# Binder Design Against (R)-Specific Enoyl-CoA Hydratase

The target was a bacterial (R)-specific enoyl-CoA hydratase.

Target sequence: MNKNLSRFDALRIDDSASVTRSFDRQALRDWCQLAHIAAEWPEVPEPLIAGLFSYLLGEELPGHGTNYLKQHMQFHAPAQVDEPLTATVTVTRLRDDKALVNLETRCTGAGGRLICEGDALVLFQC

Starting binder, a 65-residue minibinder: MKPVLRFDANNPEKFLEAVLLAPSNKPKEVRIEYDADDEDEMIEEAKKSGALMIDLLYRILEAVS

Structure prediction before any mutation:
């Protein structure tokens, strides 16, 4: 009998992963170059904050093999150039019959100021 | 008034486009999800699409350094 252990079965409610990163002036110029924008961008663009969540979901928790179904984000304050940003994802619900995972997503900046909060629903068939 | 921006997960680039078209009109609330009638349909769309949204946003994150 060939048994495949599911990576889904290793997940636990309250599992979390986080990353801390800052974006300097060059990173914002790189953003503008990707978008073919000539003007400067004064604050960290929201898609880079969302990218921190995508990195965590796709590489850390649940990790490789994760697909979004839904993402909800509320942006409370702009993230500043050079500000240390900490993004965290936390498992809040597991449904193994459909391989679904609900997570809270949260990004805080310097001094713990709230930049973004929300949640994600992902498919993890691993 | 702060509108909720809604995007189809099959076209995640629309989120990027909305930010780029209105740099002074920053989004306050964003929802990205498949345009589907129920959860089983969303699952099927996600399987067909693969990891489009994760790949797109992560690639952008990697490109800025």

Every structure and every ranking below was computed; none of it has been tested by experiment.

## 1. N25Y and R31Y

This mutant carried two substitutions, N25Y in a loop and R31Y in strand 2. With both in place, the binder was predicted to match the incumbent, so the starting design stayed. Position 25 had no steady target contact before or after. Arg31 had packed on the target's His72; Tyr31 kept that packing and added a hydrogen bond. Meanwhile the binder's Glu29 lost its own packing on His72, which may have offset the gain.

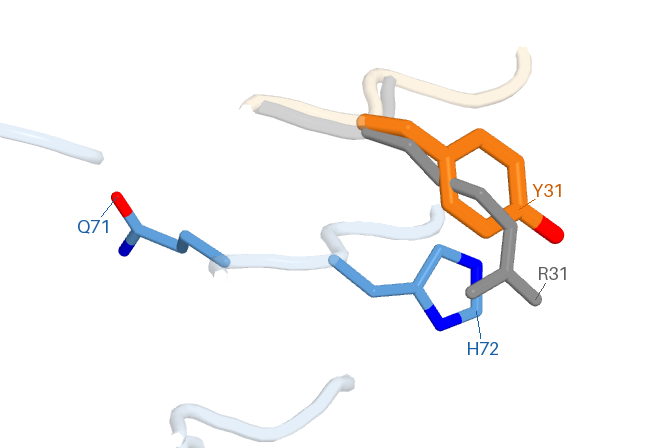
R31Y in close-up with target residues Gln71 and His72; the old side chain is gray, the new one orange and the target blue. Each close-up shows one of several predicted models, with close polar atoms joined by dashes; some don't hold up in repeat predictions, and the text doesn't count them.

## 2. R31Y and Y58R

R31Y returned, now paired with Y58R in helix 3. Note on the pair: predicted binding went up, and this mutant became the incumbent. Tyr31 again packed on and hydrogen-bonded to the target's His72. Tyr58 had packed on the target's Tyr55 and Glu59; Arg58 gave up Tyr55 but formed a salt bridge with Glu59. That pairing of opposite charges probably helped, although neither substitution was tried alone.

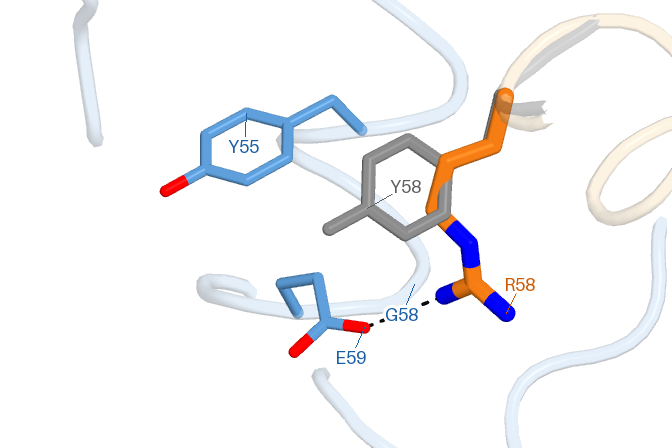
Y58R in close-up, with target residues Tyr55, Gly58 and Glu59.

## 3. L16N and V30T

Here L16N in helix 1 was combined with V30T in strand 2. Predicted binding to the target dropped sharply, and the incumbent was kept. Leu16 had packed on the target's Pro47, while Asn16 held no steady contact. Thr30 kept the backbone hydrogen bond with Met73 but lost the side-chain packing there. Nearby, the binder's Phe15 let go of Glu46, Pro47 and Ala50. Polar groups replacing greasy ones is the likely problem, but the pair doesn't show which mattered more.

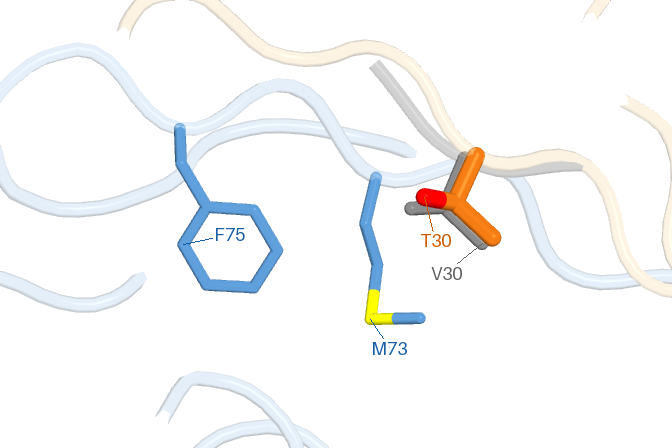
V30T in close-up, with target residues Met73 and Phe75.

## 4. V30T

This mutant carried V30T by itself. It was predicted to engage the target less strongly than the incumbent did, so it was not carried forward. The backbone hydrogen bond to Met73 survived, but the packing of Val30 on that residue was gone. The binder's Glu29 also lost its packing on His72, while Ile54 gained Asn67. Threonine is close to valine in size but more polar, which probably suits a neighbor like methionine less well. The fall was smaller than in the previous mutant, hinting that L16N carried a cost too.

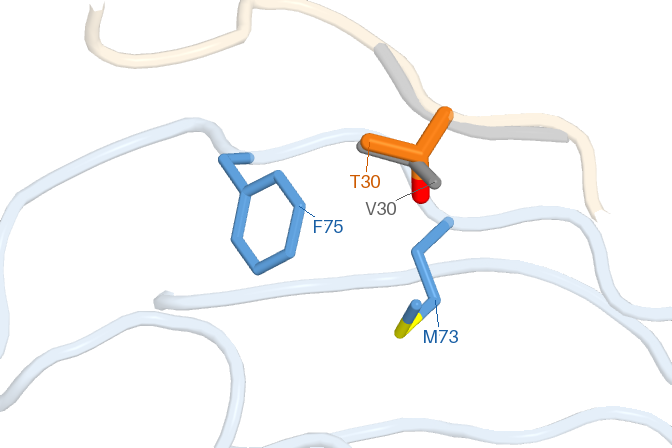
V30T in close-up as a single substitution, with target residues Met73 and Phe75.

## 5. Y34H and D40S

Y34H sat in a loop and D40S in helix 2. With both in place, the binder was predicted to underperform the incumbent, which stayed. His34 kept the packing on the target's Leu69 and added two hydrogen bonds, one from its side chain to the backbone of Tyr68 and one between backbones with Leu69. Asp40, however, had made a salt bridge with Lys98, and Ser40 made no steady contact. Losing that charge pair may have outweighed the new hydrogen bonds, though the two changes were not separated.

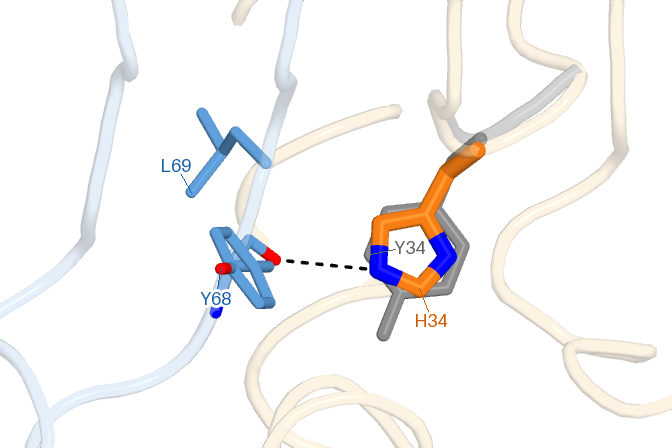
Y34H in close-up, with target residues Tyr68 and Leu69.

## 6. K26G and A51G

Two loop positions became glycine: K26G and A51G. Note on the pair: predicted binding went up, and this mutant became the new incumbent. That is surprising on paper, because Lys26 had made salt bridges with the target's Glu43 and Glu46, and Gly26 only grazed Glu46. Position 51 had touched the target lightly and still did. Close by, Met53 gained packing on Gln71 and Ile54 on Leu57, while Phe15 lost Ala50. Those gains may have helped, but the contacts don't settle the matter.

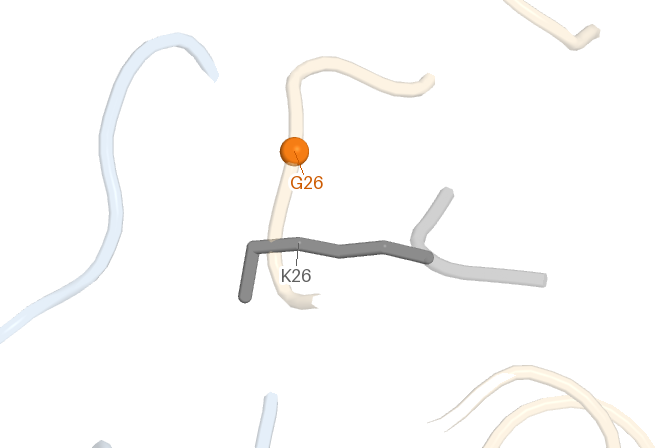
K26G in close-up, with the old binder laid onto the new pose and no target residue near enough to draw.

## 7. S24Q

S24Q changed a loop residue just after helix 1. Predicted binding to the target dropped, and the incumbent held its place. Neither Ser24 nor Gln24 had a steady target contact, and no other contact was seen to change. The contacts therefore offer no explanation. Glutamine is considerably bulkier than serine, so the loop may simply have less room for it.

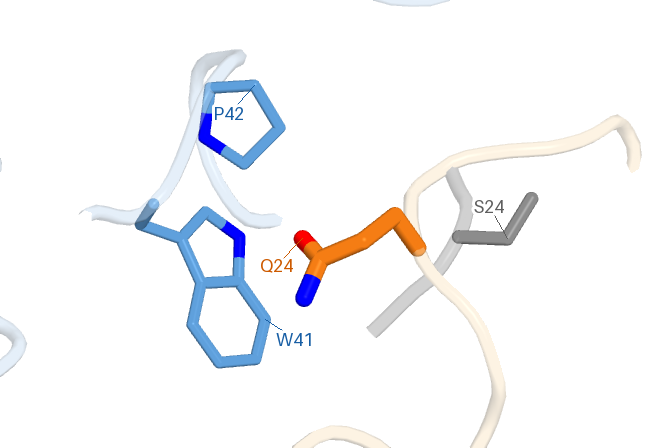
S24Q in close-up, with target residues Trp41 and Pro42.

## 8. L5V

L5V lay in strand 1, away from the target. The mutant was predicted to engage the target far less strongly than the incumbent did, and it was dropped. Position 5 touched nothing on the target in either version, yet contacts changed elsewhere: Leu20 lost Trp31, Pro23 lost Trp41 and Glu29 lost Gln74, while Phe15 gained Ala50 and Leu57 gained Ser54. Valine is smaller than leucine, so the binder's own packing may have suffered.

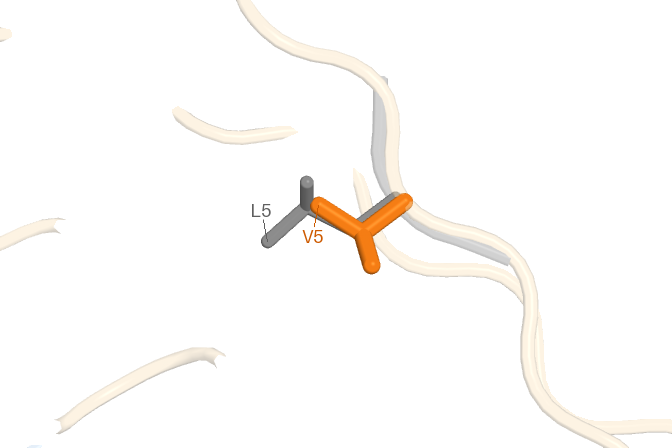
L5V in close-up, with no target residue near enough to draw.

## 9. E33F and L57V

E33F in strand 2 was joined by L57V in helix 3. With both in place, the binder was predicted to fall far short of the incumbent, which stayed. Phe33 still packed on the target's Lys70, as Glu33 had, but without a negative charge to offer that lysine. Val57 kept Ala50 and added Ser54. Phe15 lost Glu46 and Pro47, and Leu20 lost Ala35. The missing charge at position 33 is a plausible cause, but L57V cannot be cleared.

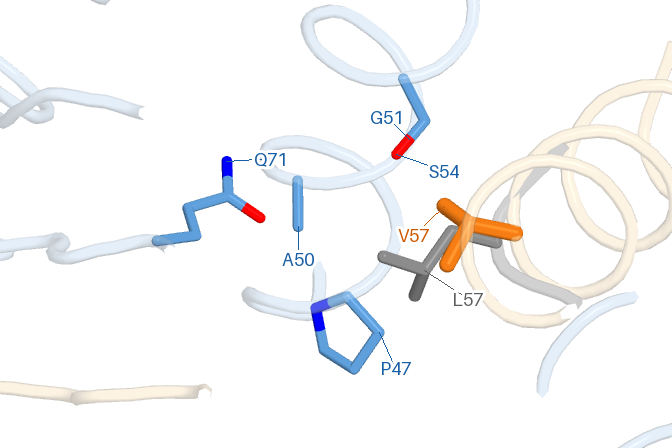
L57V in close-up, with target residues Pro47, Ala50, Gly51, Ser54 and Gln71.

## 10. Y34R and R58H

Y34R altered the loop after strand 2, and R58H altered helix 3. Note on the pair: predicted binding went down by a wide margin, leaving the incumbent in place. Arg34 kept Leu69 and gained hydrogen bonds to the backbones of Tyr68 and Leu69, much as His34 had. His58 still packed on Tyr55 and Glu59 but lost Ser54 and the salt bridge with Glu59. Further off, Leu20 lost Trp31, Pro23 lost Trp41 and Glu29 lost Gln74. The broken charge pair probably contributed.

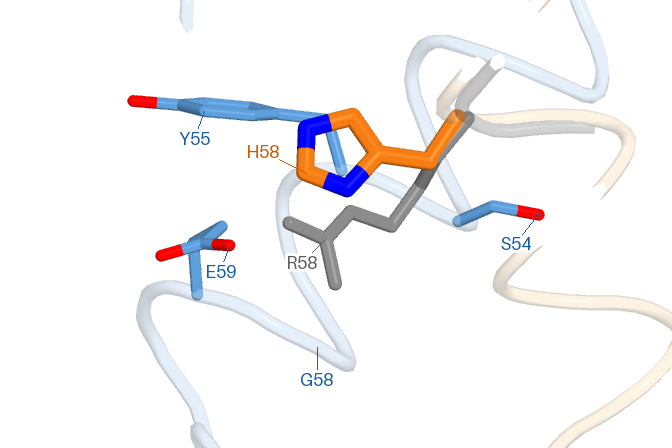
R58H in close-up, with target residues Ser54, Tyr55, Gly58 and Glu59.

## 11. P27A and I43L

P27A fell in a loop and I43L in helix 2. Predicted binding to the target dropped, and the incumbent was retained. Position 27 made only slight contact in either form. Leu43 kept Lys98 and Leu123 and gained Leu69, but lost Leu100. Leu20 and Pro23 picked up new packing, on Leu34 and on Trp31 and Pro47 respectively, while Phe15 lost Glu46, Pro47 and Met73. That loss of hydrophobic packing by Phe15 may explain the result, without showing which substitution caused it.

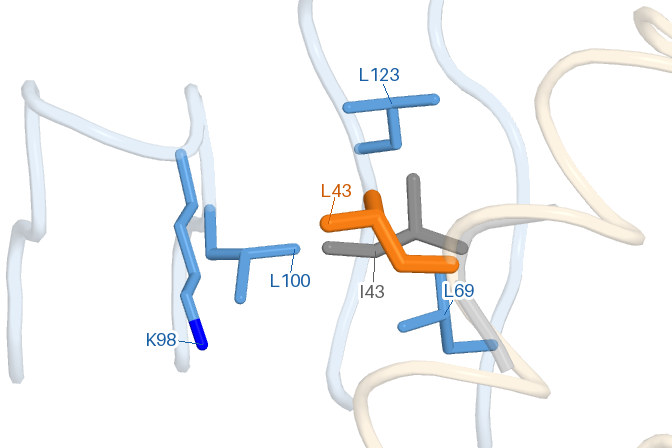
I43L in close-up, with target residues Leu69, Lys98, Leu100 and Leu123.

## 12. P27S and I54L

This mutant combined P27S in the same loop with I54L in helix 3. It was predicted to engage the target far less strongly than the incumbent did, and it was set aside. Ser27 brushed Phe75 and His76 just as Pro27 had. Leu54 held on to the target's Ser54 and Tyr68 but lost Leu57, and the binder's Met53 lost Gln71. Reduced packing around helix 3 may have contributed, though the pair leaves the blame undivided.

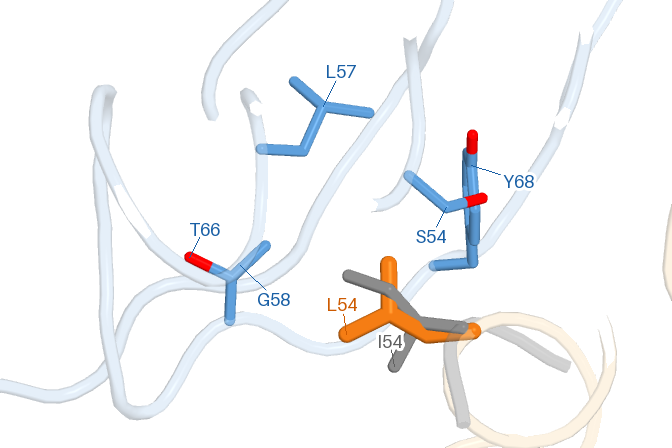
I54L in close-up, with target residues Ser54, Leu57, Gly58, Thr66 and Tyr68.

## 13. E29L and E33F

Both substitutions, E29L and E33F, removed a glutamate from strand 2. With them in place, the binder was predicted to fall far below the incumbent, which stayed. Glu29 had hydrogen-bonded to His72 and packed on it and Gln74; Leu29 had only a backbone hydrogen bond with Met73. Phe33 spread over Tyr68, Leu69, Lys70 and Gln71, and Val30 and Tyr31 also found new partners. Phe15, however, lost Glu46, Pro47 and Met73. Nonpolar side chains probably served this polar stretch poorly, despite the added contacts.

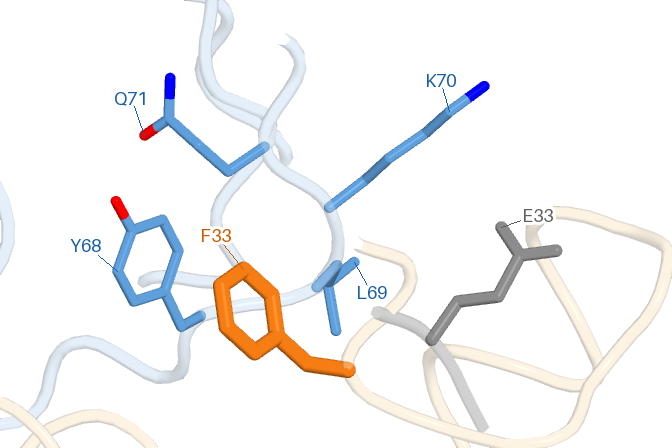
E33F in close-up, with the old binder laid onto the new pose and target residues Tyr68, Leu69, Lys70 and Gln71.

## 14. D55N

D55N changed one residue in helix 3. Note on this substitution: predicted binding went up, and the mutant became the incumbent. Neither Asp55 nor Asn55 had a steady target contact. Phe15 regained packing on Ala50, while the side chain of Ser65 lost its hydrogen bond to the backbone of Ala27. These small shifts don't account for the gain. The substitution did remove a negative charge, which may matter in a way the contacts don't reveal.

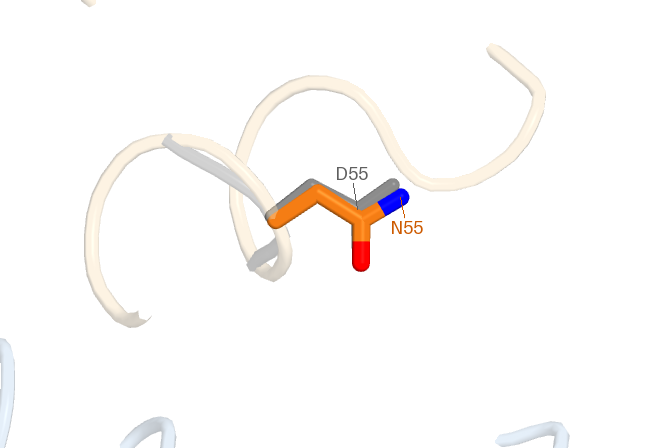
D55N in close-up, with no target residue near enough to draw.

## 15. I54L

I54L came back, this time alone. Predicted binding to the target dropped, and the incumbent was kept. Ile54 had packed on the target's Ser54, Leu57, Thr66 and Tyr68; Leu54 kept Thr66 and Tyr68, gained Gly58, and lost the other two. Ser65 recovered its hydrogen bond to Ala27, but Phe15 lost Ala50. Both side chains are greasy and equal in size, so the difference probably lies in their shape.

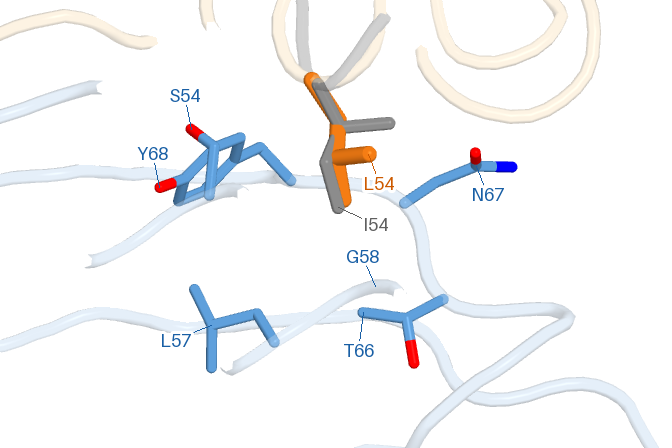
I54L in close-up as a single substitution, with target residues Ser54, Leu57, Gly58, Thr66, Asn67 and Tyr68.

## 16. I54N and I60F

Two isoleucines of helix 3 were replaced, through I54N and I60F. The mutant was predicted to engage the target far less strongly than the incumbent did, and it went no further. Asn54 gained a hydrogen bond to the target's Ser54 but lost Leu57 and Thr66. Phe60 kept Trp31 and added Leu34. Lys28 gained a salt bridge with Glu46, yet Phe15 lost Ala50 and Met73, and Leu20 lost Trp31. A polar side chain at position 54 probably hurt, though I60F may share the cost.

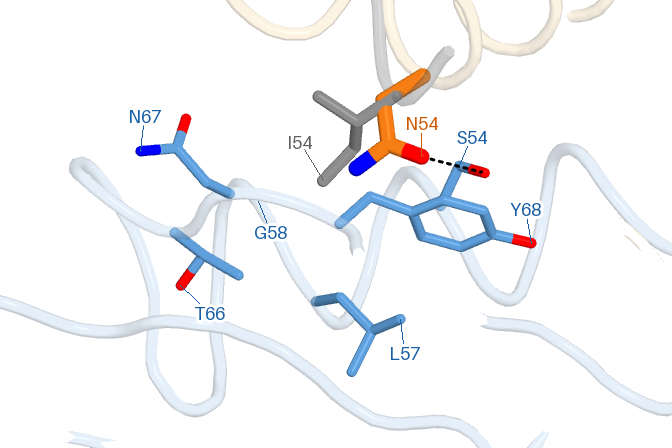
I54N in close-up, with target residues Ser54, Leu57, Gly58, Thr66, Asn67 and Tyr68.

## 17. M42A

M42A shortened a side chain in helix 2. With it in place, the binder was predicted to underperform the incumbent, which stayed. Met42 had packed on the target's Leu69 and Lys70; Ala42 reached only Leu69. Lys28 gained a salt bridge with Glu46 and packing on Phe75, while Pro27 lost Glu46. The new salt bridge evidently did not make up the difference, and the smaller side chain's lost packing is the likeliest reason.

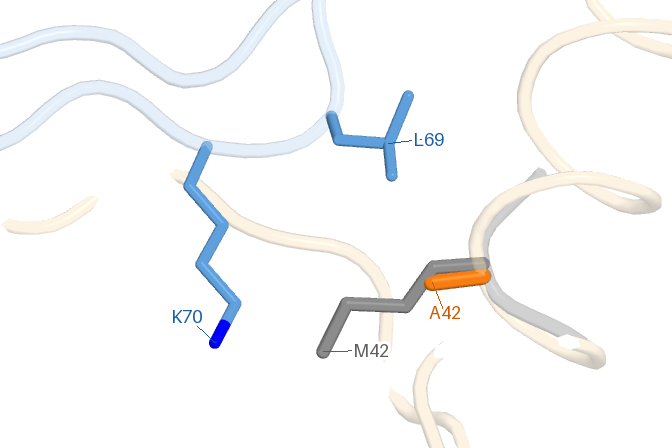
M42A in close-up, with target residues Leu69 and Lys70.

## 18. S24Q and M42I

S24Q reappeared, now beside M42I. Note on the pair: predicted binding went down heavily, and the incumbent remained. Gln24 lost a light touch on the target's Pro42. Ile42, like Ala42, kept Leu69 and lost Lys70. Lys28 made the same gains as in the previous mutant, but Pro23 lost Trp41, Pro27 lost Glu46 and Met53 lost Gln71. Isoleucine is shorter than methionine, which may explain the lost reach, while S24Q had already been unfavorable alone.

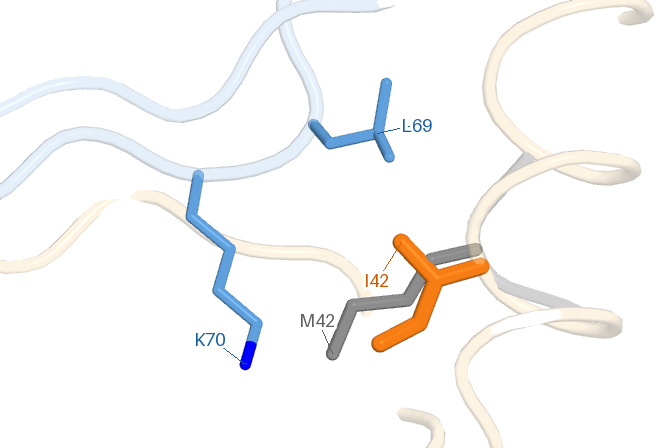
M42I in close-up, with target residues Leu69 and Lys70.

## The Final Design

The overall best was the mutant that added D55N, carrying R31Y, Y58R, K26G, A51G and D55N together. It was predicted to be far better than the starting design.

Final binder: MKPVLRFDANNPEKFLEAVLLAPSNGPKEVYIEYDADDEDEMIEEAKKSGGLMINLLRRILEAVS

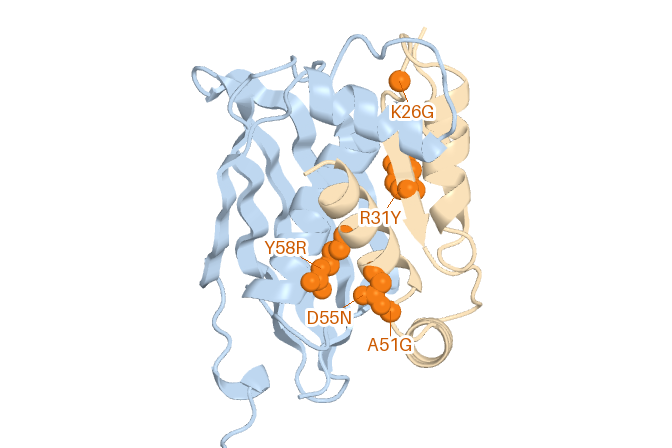
The whole final complex, with the target pale blue, the binder pale orange and the side chains that differ from the start shown as orange spheres.

## What This Target Wants from a Binder

The predictions favor a greasy face on helix 1, where Phe15, Leu16, Val19 and Leu20 meet the target's Pro47, Trp31 and Trp41. A polar residue at position 16 looked costly, though it was tried only alongside V30T.

In strand 2, position 30 favors valine over threonine against Met73, a comparison made in isolation. Glu29 and Tyr31 both hydrogen-bond to His72, and Glu33 lies against Lys70. Replacing the glutamates with nonpolar residues accompanied large predicted losses, always in combination with another change.

Helix 2 needs acids at positions 39 and 40 to pair with Arg95 and Lys98, and a long, flexible, greasy side chain at 42 to cover Leu69 and Lys70. Alanine there was worse alone; isoleucine fared badly together with S24Q. Ile43 also looks worth keeping, with less certainty.

In helix 3, Ile54 is the clearest requirement: leucine was worse alone, and asparagine did badly in company. Arg58 suits Glu59 through opposite charge.

Positions without target contact still deserve care. Leu5 and Ser24 are best left alone, while Asn55 was favored over aspartate for reasons the contacts don't show. Finally, an added hydrogen bond or salt bridge is no guarantee: several mutants gained one and were still predicted to bind less well, while the glycines at 26 and 51 were favored together even though salt bridges were lost.